# Changing a minibinder against YtxJ

The target was the bacillithiol system protein YtxJ from Halobacillus.

Target sequence: MSIQLLKTKEEFAKVLNNEPIFFLLKHSLTCPISATAESEYEQYSQHSKIPCYELFVQDARELSNQVASDFEVRHQSPQAILFKDQQVAWHDSHGKLTKERLKHAAVEE

Starting binder: GNFSKEDEEAMKEIKKLLENEEEPQFVKDILKILEEHPNIKKMFKEKLKKNGILESYEKELKKLEKHPIEDQIDFAASTGYTILYLYEKKKNQ

Co-folded model of the target and the binder:
């Protein structure tokens, strides 16, 4: 599946209300370490049945901050968050973000 | 791992800094640890090179002060967490 970009809180609200389960990746355009996590996320998404979304922190700062505030998940980038039934089921960040970790989260949660 | 006692103390300091992120001083403190510990710096650079991002990391580091403070904090936090992750992997080998 292709990764879908979210820019606004209205777009995120539609996803939250319409998808029973999905991943969101926070990606920084000014931190090259985020590119490694993006590559892992792209590899995972190619074979995932779970919808994969992302935001670019520099282009979606208000959305990024709202996700952290509304769901009480400390902001990180790179950061992957699994949403299930409109709640955060799992999150992880930085060097731990591998396709294997994403697969494990999808099964366990 | 065969990390020196100085390297181990640096890892403890990184953990402490990541718990108490403070705007510009946190950024400076993380980057100073990387600069002052050659073994840590080598480990980190080798990982970035393996991932094909060493040159882009160094380019962004030169420009870091030009970015909004929130981006600087994310950059430094990502650096610190990567170093800790690599240290834990080597320690457990």

Every structure and binding outcome here came from a computed prediction, and none was measured.

## Contacts with the target's Arg74, Arg61 and their neighbours

The first mutant changed the binder's glutamate 21 to tyrosine. This loop residue had rested against the target's Arg74 and formed a salt bridge with it. Predicted binding placed the mutant far below the baseline, the best design so far and at this point the starting one. No reliable bound arrangement emerged. Tyrosine can stack on arginine, but it probably could not replace the lost negative charge.

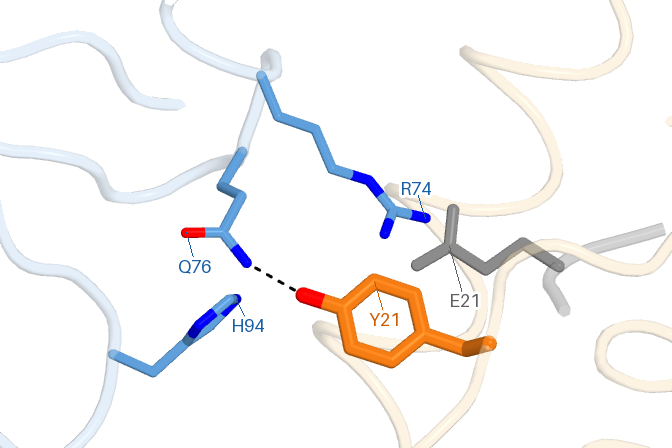
Glutamate 21 to tyrosine, with the old side chain gray, the new one orange, and the target's Arg74, Gln76 and His94 blue. Dashes in these pictures mark polar contacts in a single prediction; only those that persist from model to model count as bonds in the text.

Next, aspartate 71 in helix 5 was changed to threonine. It had lain against the target's Gln58, hydrogen-bonded to it, and formed a salt bridge with Arg61. Predicted binding decreased sharply, and the binder could not be placed with confidence. Threonine can form hydrogen bonds but is neutral, which suggested that the charge mattered.

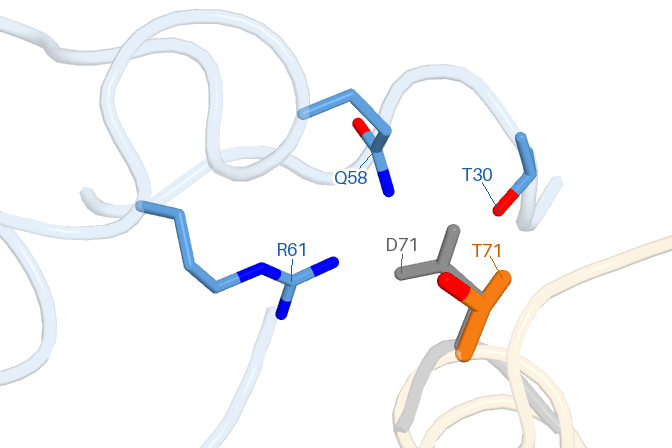
Aspartate 71 to threonine, laid onto the baseline pose, with the target's Thr30, Gln58 and Arg61.

One mutant combined tyrosine 57 to valine in helix 4 with phenylalanine 75 to isoleucine and tyrosine 81 to threonine in helix 5. On the target, the first ring had touched Ile33, the second Cys31, and the third Gln76 and His94. Modelled binding greatly underperformed the baseline, with no dependable complex. The smaller, branched side chains probably left gaps, though no single change could be blamed.

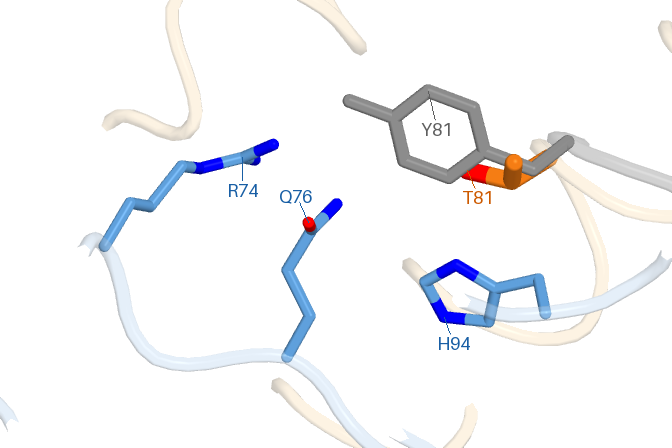
Tyrosine 81 to threonine, with the target's Arg74, Gln76 and His94.

Aspartate 71, the partner of the target's Gln58 and Arg61, was then changed to tyrosine. The interface was predicted to be far less stable, and its geometry was uncertain. Both a small and a large neutral residue had now fared badly here, pointing to the lost salt bridge as a likely shared cause.

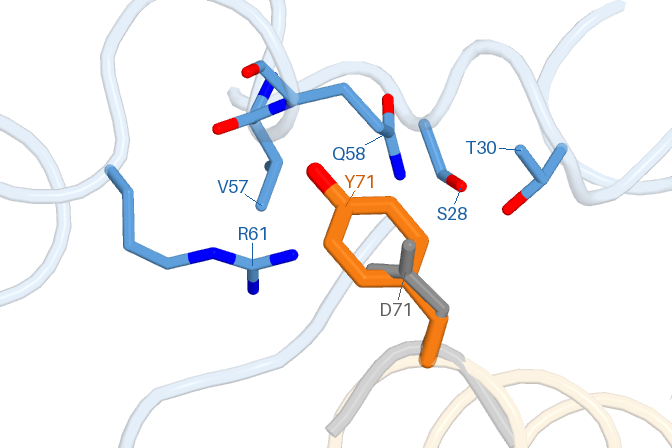
Aspartate 71 to tyrosine, laid onto the baseline pose, with the target's Thr30, Gln58 and Arg61.

## Around the target's Gly95, Pro32 and His75

In helix 3, lysine 47, which had no persistent contact with the target, was changed to phenylalanine. This form was predicted to grip more tightly and became the baseline. Phe47 only grazed the target's Gly95. Elsewhere, the binder's Asn51 met the target's Thr36, and its Ser78 gained packing and a hydrogen bond with the target's His94, while its Tyr57 left the target's Ile33. The benefit may have been indirect, with the hydrophobic ring adjusting how the helices sat.

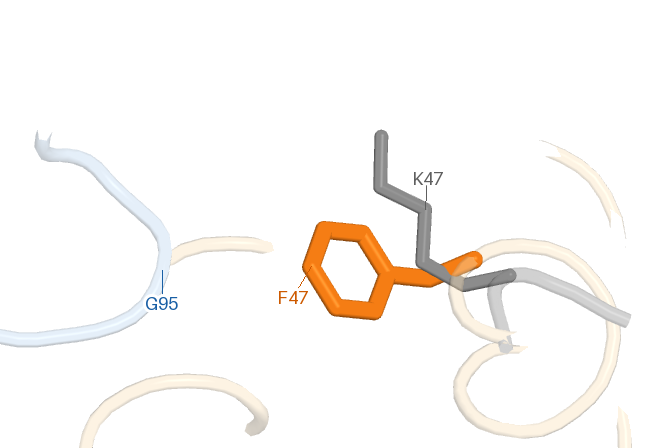
Lysine 47 to phenylalanine, with the target's Gly95.

Glutamate 60 in helix 4, which lay against the target's Pro32, was changed to leucine. The prediction put this mutant below the baseline. Leu60 settled against the target's Thr30 instead, and this new contact apparently did not repay the loss of the proline contact or the charge.

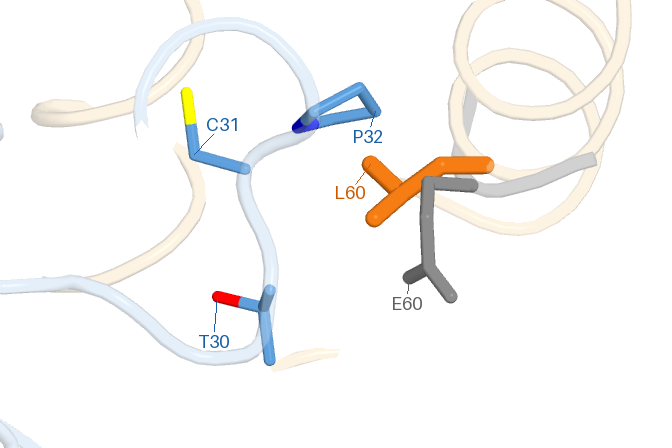
Glutamate 60 to leucine, with the target's Thr30, Cys31 and Pro32.

Aspartate 74 in helix 5, hydrogen-bonded to the target's His75 and Ser77, was changed to glycine. Computed binding decreased. Gly74 just brushed Ser77, although the binder's Tyr81 gained a hydrogen bond to the target's Arg74. The loss of the aspartate's hydrogen bonds was the likely cost, and glycine may also have loosened the helix.

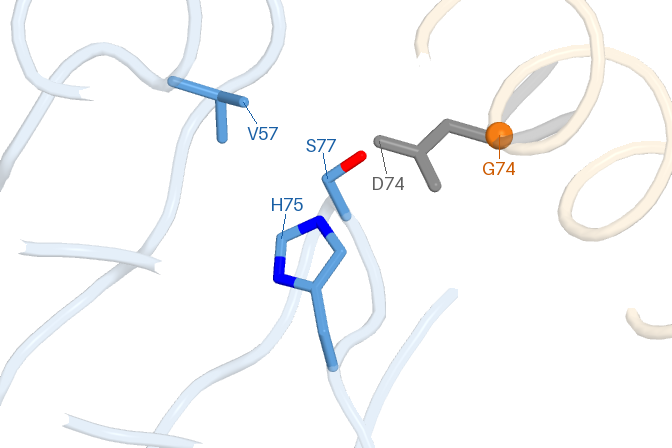
Aspartate 74 to glycine, with the target's Val57, His75 and Ser77.

Tyrosine 81, resting on the target's His94, was changed to tryptophan. Predicted binding fell far short of the baseline. Trp81 kept that contact, but the binder's Glu21 and Asn51 lost their packing against the target's Arg74 and Thr36, and its Ser78 lost the hydrogen bond to His94. The larger ring may have shifted the binder out of its close fit.

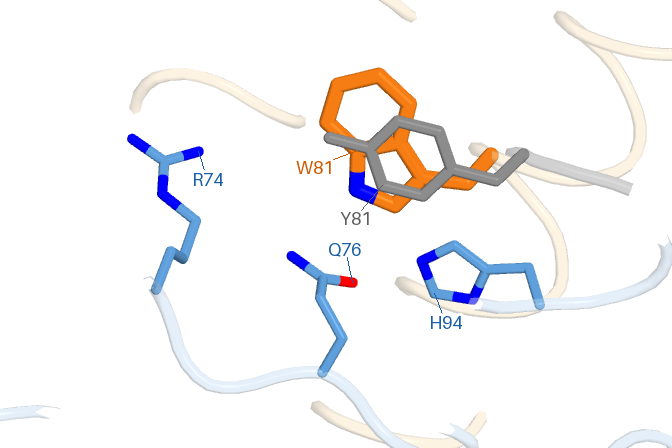
Tyrosine 81 to tryptophan, with the target's Arg74, Gln76 and His94.

Serine 78 in helix 5, which touched and hydrogen-bonded to the target's His94, was changed to asparagine. The modelled interface was much less stable. Asn78 reached the target's Cys31 and Ile33 and hydrogen-bonded to the backbone of its Ser77. The binder's Thr82 traded its hold on the target's Gly95 for contact with Ile33, and its Asn51 left the target's Thr36. The extra bulk probably displaced neighbouring contacts even as it made new ones.

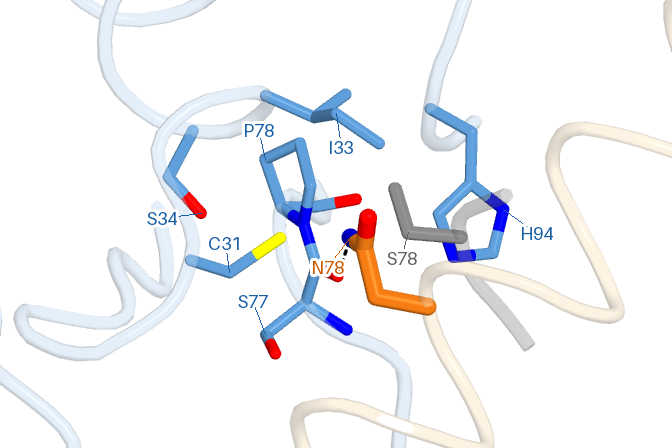
Serine 78 to asparagine, with the target's Cys31, Ile33, Ser77 and His94.

Isoleucine 53 in helix 4, nestled against the target's Pro32 and Ile33, was changed to threonine. This form was expected to hold the target less tightly. Thr53 only skimmed the target's Pro32 and Thr36, so a shorter, more polar side chain seemed to cover this hydrophobic patch poorly.

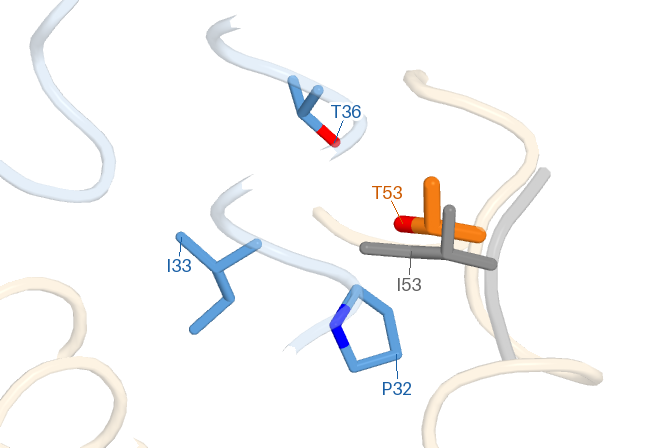
Isoleucine 53 to threonine, with the target's Pro32, Ile33 and Thr36.

Tyrosine 85 in helix 5, which lay across the target's Gly95 and Lys96, was changed to glutamate. Predicted binding placed it above the baseline, and it was carried forward with Phe47. Glu85 kept only the Gly95 contact. The binder's Ser78 lost its hold on the target's His94, and its Thr82 lost a hydrogen bond to the Gly95 backbone. These contacts did not explain the gain. Attraction to the positive Lys96 was possible, though no salt bridge appeared.

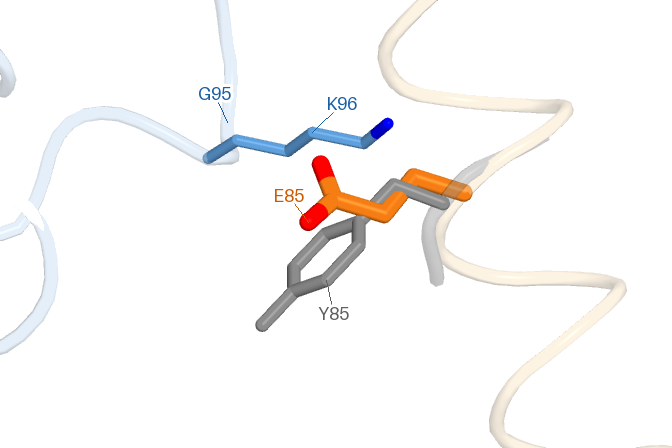
Tyrosine 85 to glutamate, with the target's Gly95 and Lys96.

## The target's Thr30 to Ile33 stretch and nearby His94

The next mutant combined histidine 67 to tyrosine, in a loop, with glutamate 70 to asparagine and serine 78 to alanine, in helix 5. His67 had leaned on the target's Thr30 and Glu70 had grazed its Arg61, while Ser78 now only brushed the target's Cys31, Ile33, Ser77, Pro78 and His94. Predicted binding increased, and all three changes entered the baseline.

Tyr67 stayed on Thr30, Asn70 still grazed Arg61, and Ala78 fitted against Ile33. The binder's Asp74 also gained a salt bridge with Arg61. Small, nonpolar and helix-favoring, alanine plausibly suited this tight spot, but its share of the gain could not be isolated.

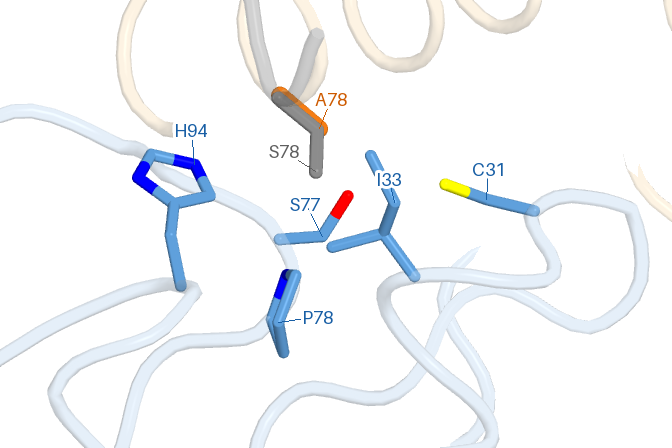
Serine 78 to alanine, with the target's Cys31, Ile33, Ser77, Pro78 and His94.

Glutamate 60, still against the target's Pro32, was changed to glutamine. Modelled binding badly underperformed the baseline, and no trustworthy placement was found. Glutamine has nearly the same shape, which implicated the negative charge, although the contacts showed no charged partner to explain this.

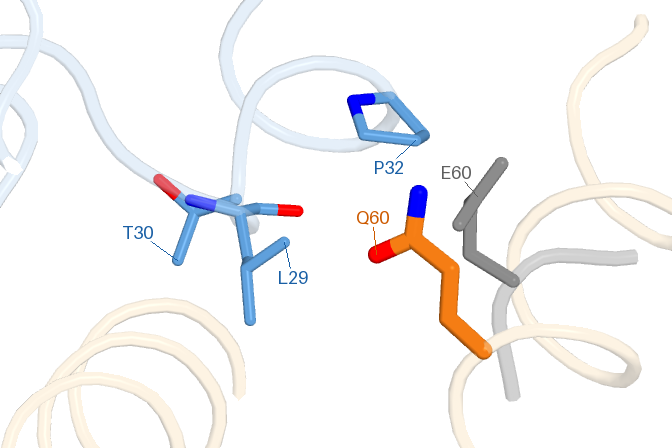
Glutamate 60 to glutamine, with the target's Leu29, Thr30 and Pro32.

Alanine 78, in contact with the target's Ile33, was changed to leucine. The interface was computed to be far less stable. Leu78 met the target's Cys31 instead, while the binder's Asn51 and Glu85 lost their baseline contacts with the target's Thr36 and Lys96. As with asparagine, a larger side chain seemed to wedge the surfaces apart, even though this one was hydrophobic.

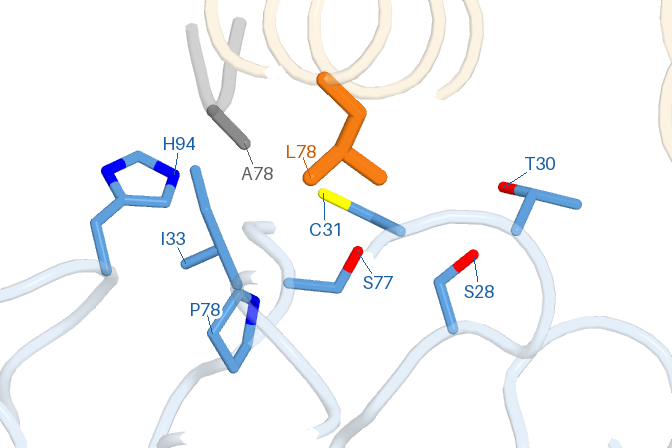
Alanine 78 to leucine, with the target's Cys31, Ile33, Ser77 and His94.

Tyrosine 81, which in this baseline touched the target's Gln76 and His94, was changed to leucine. The predicted grip was much weaker. Leu81 retained His94 but not Gln76. Together with the tryptophan mutant, this suggested a site matched to tyrosine's size and flat ring, and perhaps to its hydroxyl.

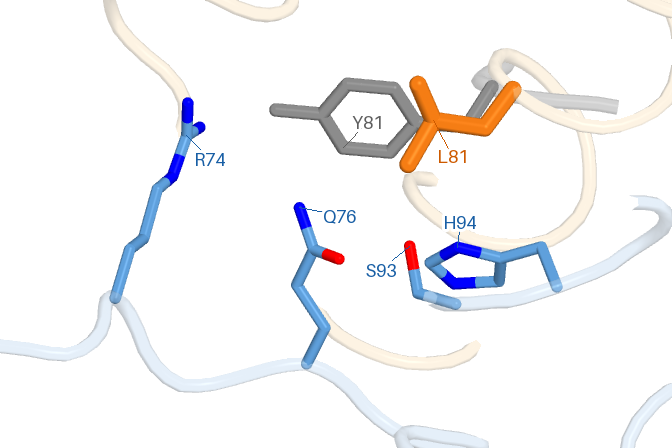
Tyrosine 81 to leucine, with the target's Arg74, Gln76, Ser93 and His94.

Glutamate 60, beside the target's Pro32, was next changed to lysine. The prediction ranked this mutant far below the baseline and left its position on the target unresolved. This charge reversal fitted a preference for an acid here. Leucine's earlier, milder loss may have been cushioned by its contact with the target's Thr30.

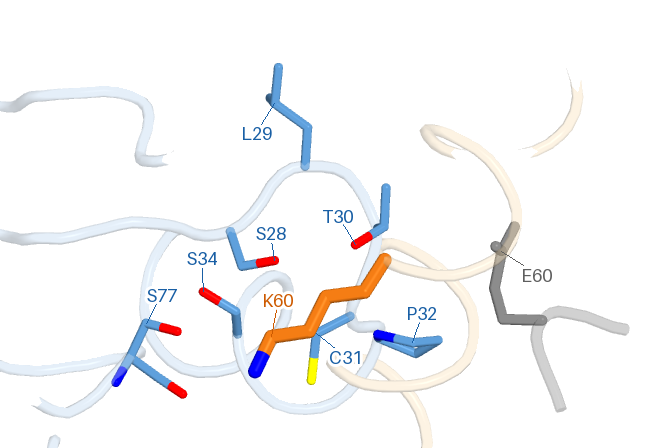
Glutamate 60 to lysine, laid onto the baseline pose, with the target's Thr30, Cys31 and Pro32.

Another mutant combined glutamate 19 to isoleucine in helix 1 with isoleucine 53 to glutamine and glutamate 60 to aspartate. Glu19 had skimmed the target's Arg74, Ile53 had covered the target's Pro32 and Ile33, and Glu60 had touched Pro32. Computed binding dropped steeply.

Ile19 still skimmed Arg74 and Asp60 kept Pro32, while Gln53 hydrogen-bonded to the target's Thr36 and the Pro32 backbone. The binder's Glu21 gained packing against Arg74 and a hydrogen bond to the target's Gln76, but its Asn51 and Glu85 lost their packing on the target's Thr36 and Lys96. The new polar contacts may not have repaid the lost hydrophobic cover, though the three changes could not be separated.

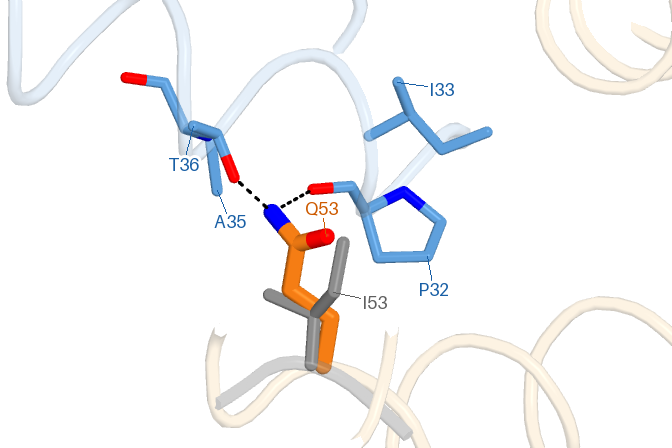
Isoleucine 53 to glutamine, with the target's Pro32, Ile33, Ala35 and Thr36.

Alanine 78, seated against the target's Ile33, was changed to tryptophan. Predicted binding trailed the baseline by a wide margin, with no credible bound structure. The ring was probably too large for a space that had suited neither asparagine nor leucine.

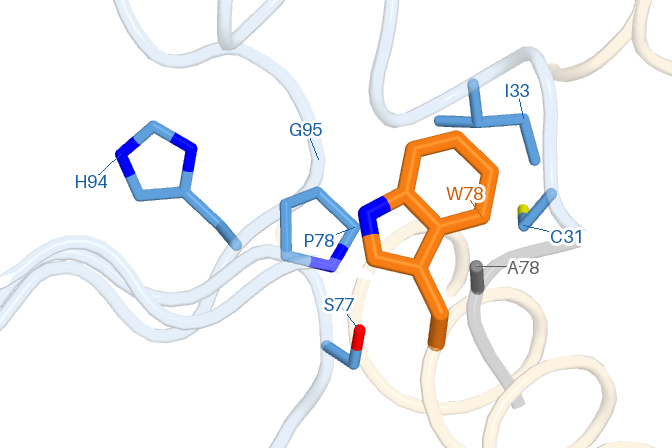
Alanine 78 to tryptophan, with the target's Cys31, Ile33, Pro78 and His94.

## The whole interface

The best design carried lysine 47 to phenylalanine, histidine 67 to tyrosine, glutamate 70 to asparagine, serine 78 to alanine and tyrosine 85 to glutamate. It was predicted to bind far better than the start, with a confidently modelled interface in which Glu85 touched the target's Lys96 and hydrogen-bonded to its Gly95 backbone.

Final binder: GNFSKEDEEAMKEIKKLLENEEEPQFVKDILKILEEHPNIKKMFKEFLKKNGILESYEKELKKLEKYPINDQIDFAAATGYTILELYEKKKNQ

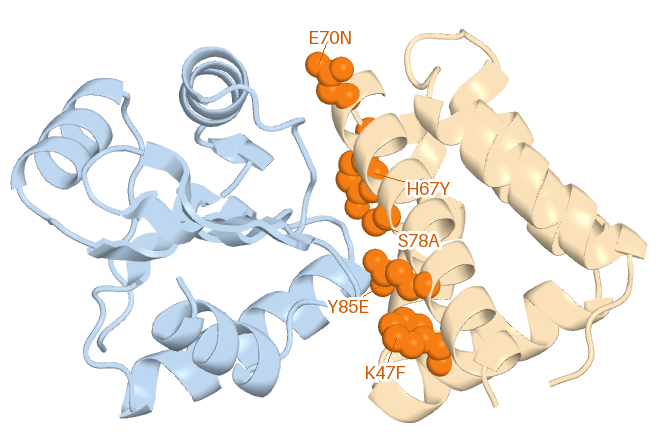
The final complex, with the target pale blue, the binder pale orange, and side chains that differ from the start as orange spheres.

The predictions favored a binder with acids facing the target's arginines and their polar neighbours: Glu21 at Arg74, Asp71 at Gln58 and Arg61, and Asp74 at Arg61 and His75. They also favored hydrophobic cover over the target's Cys31, Pro32 and Ile33, supplied by the binder's Phe44, Ile53, Tyr57 and Phe75, with glutamate alongside at position 60. In helix 5, they preferred a very small residue at 78, tyrosine at 81 against the target's Gln76 and His94, and glutamate over tyrosine at 85. Phenylalanine at binder position 47 helped despite little direct contact.

The predictions disfavored removing the binder's acids at 21, 60, 71 or 74, making position 53 polar, replacing Tyr81 with a larger or smaller side chain, and adding bulk at 78.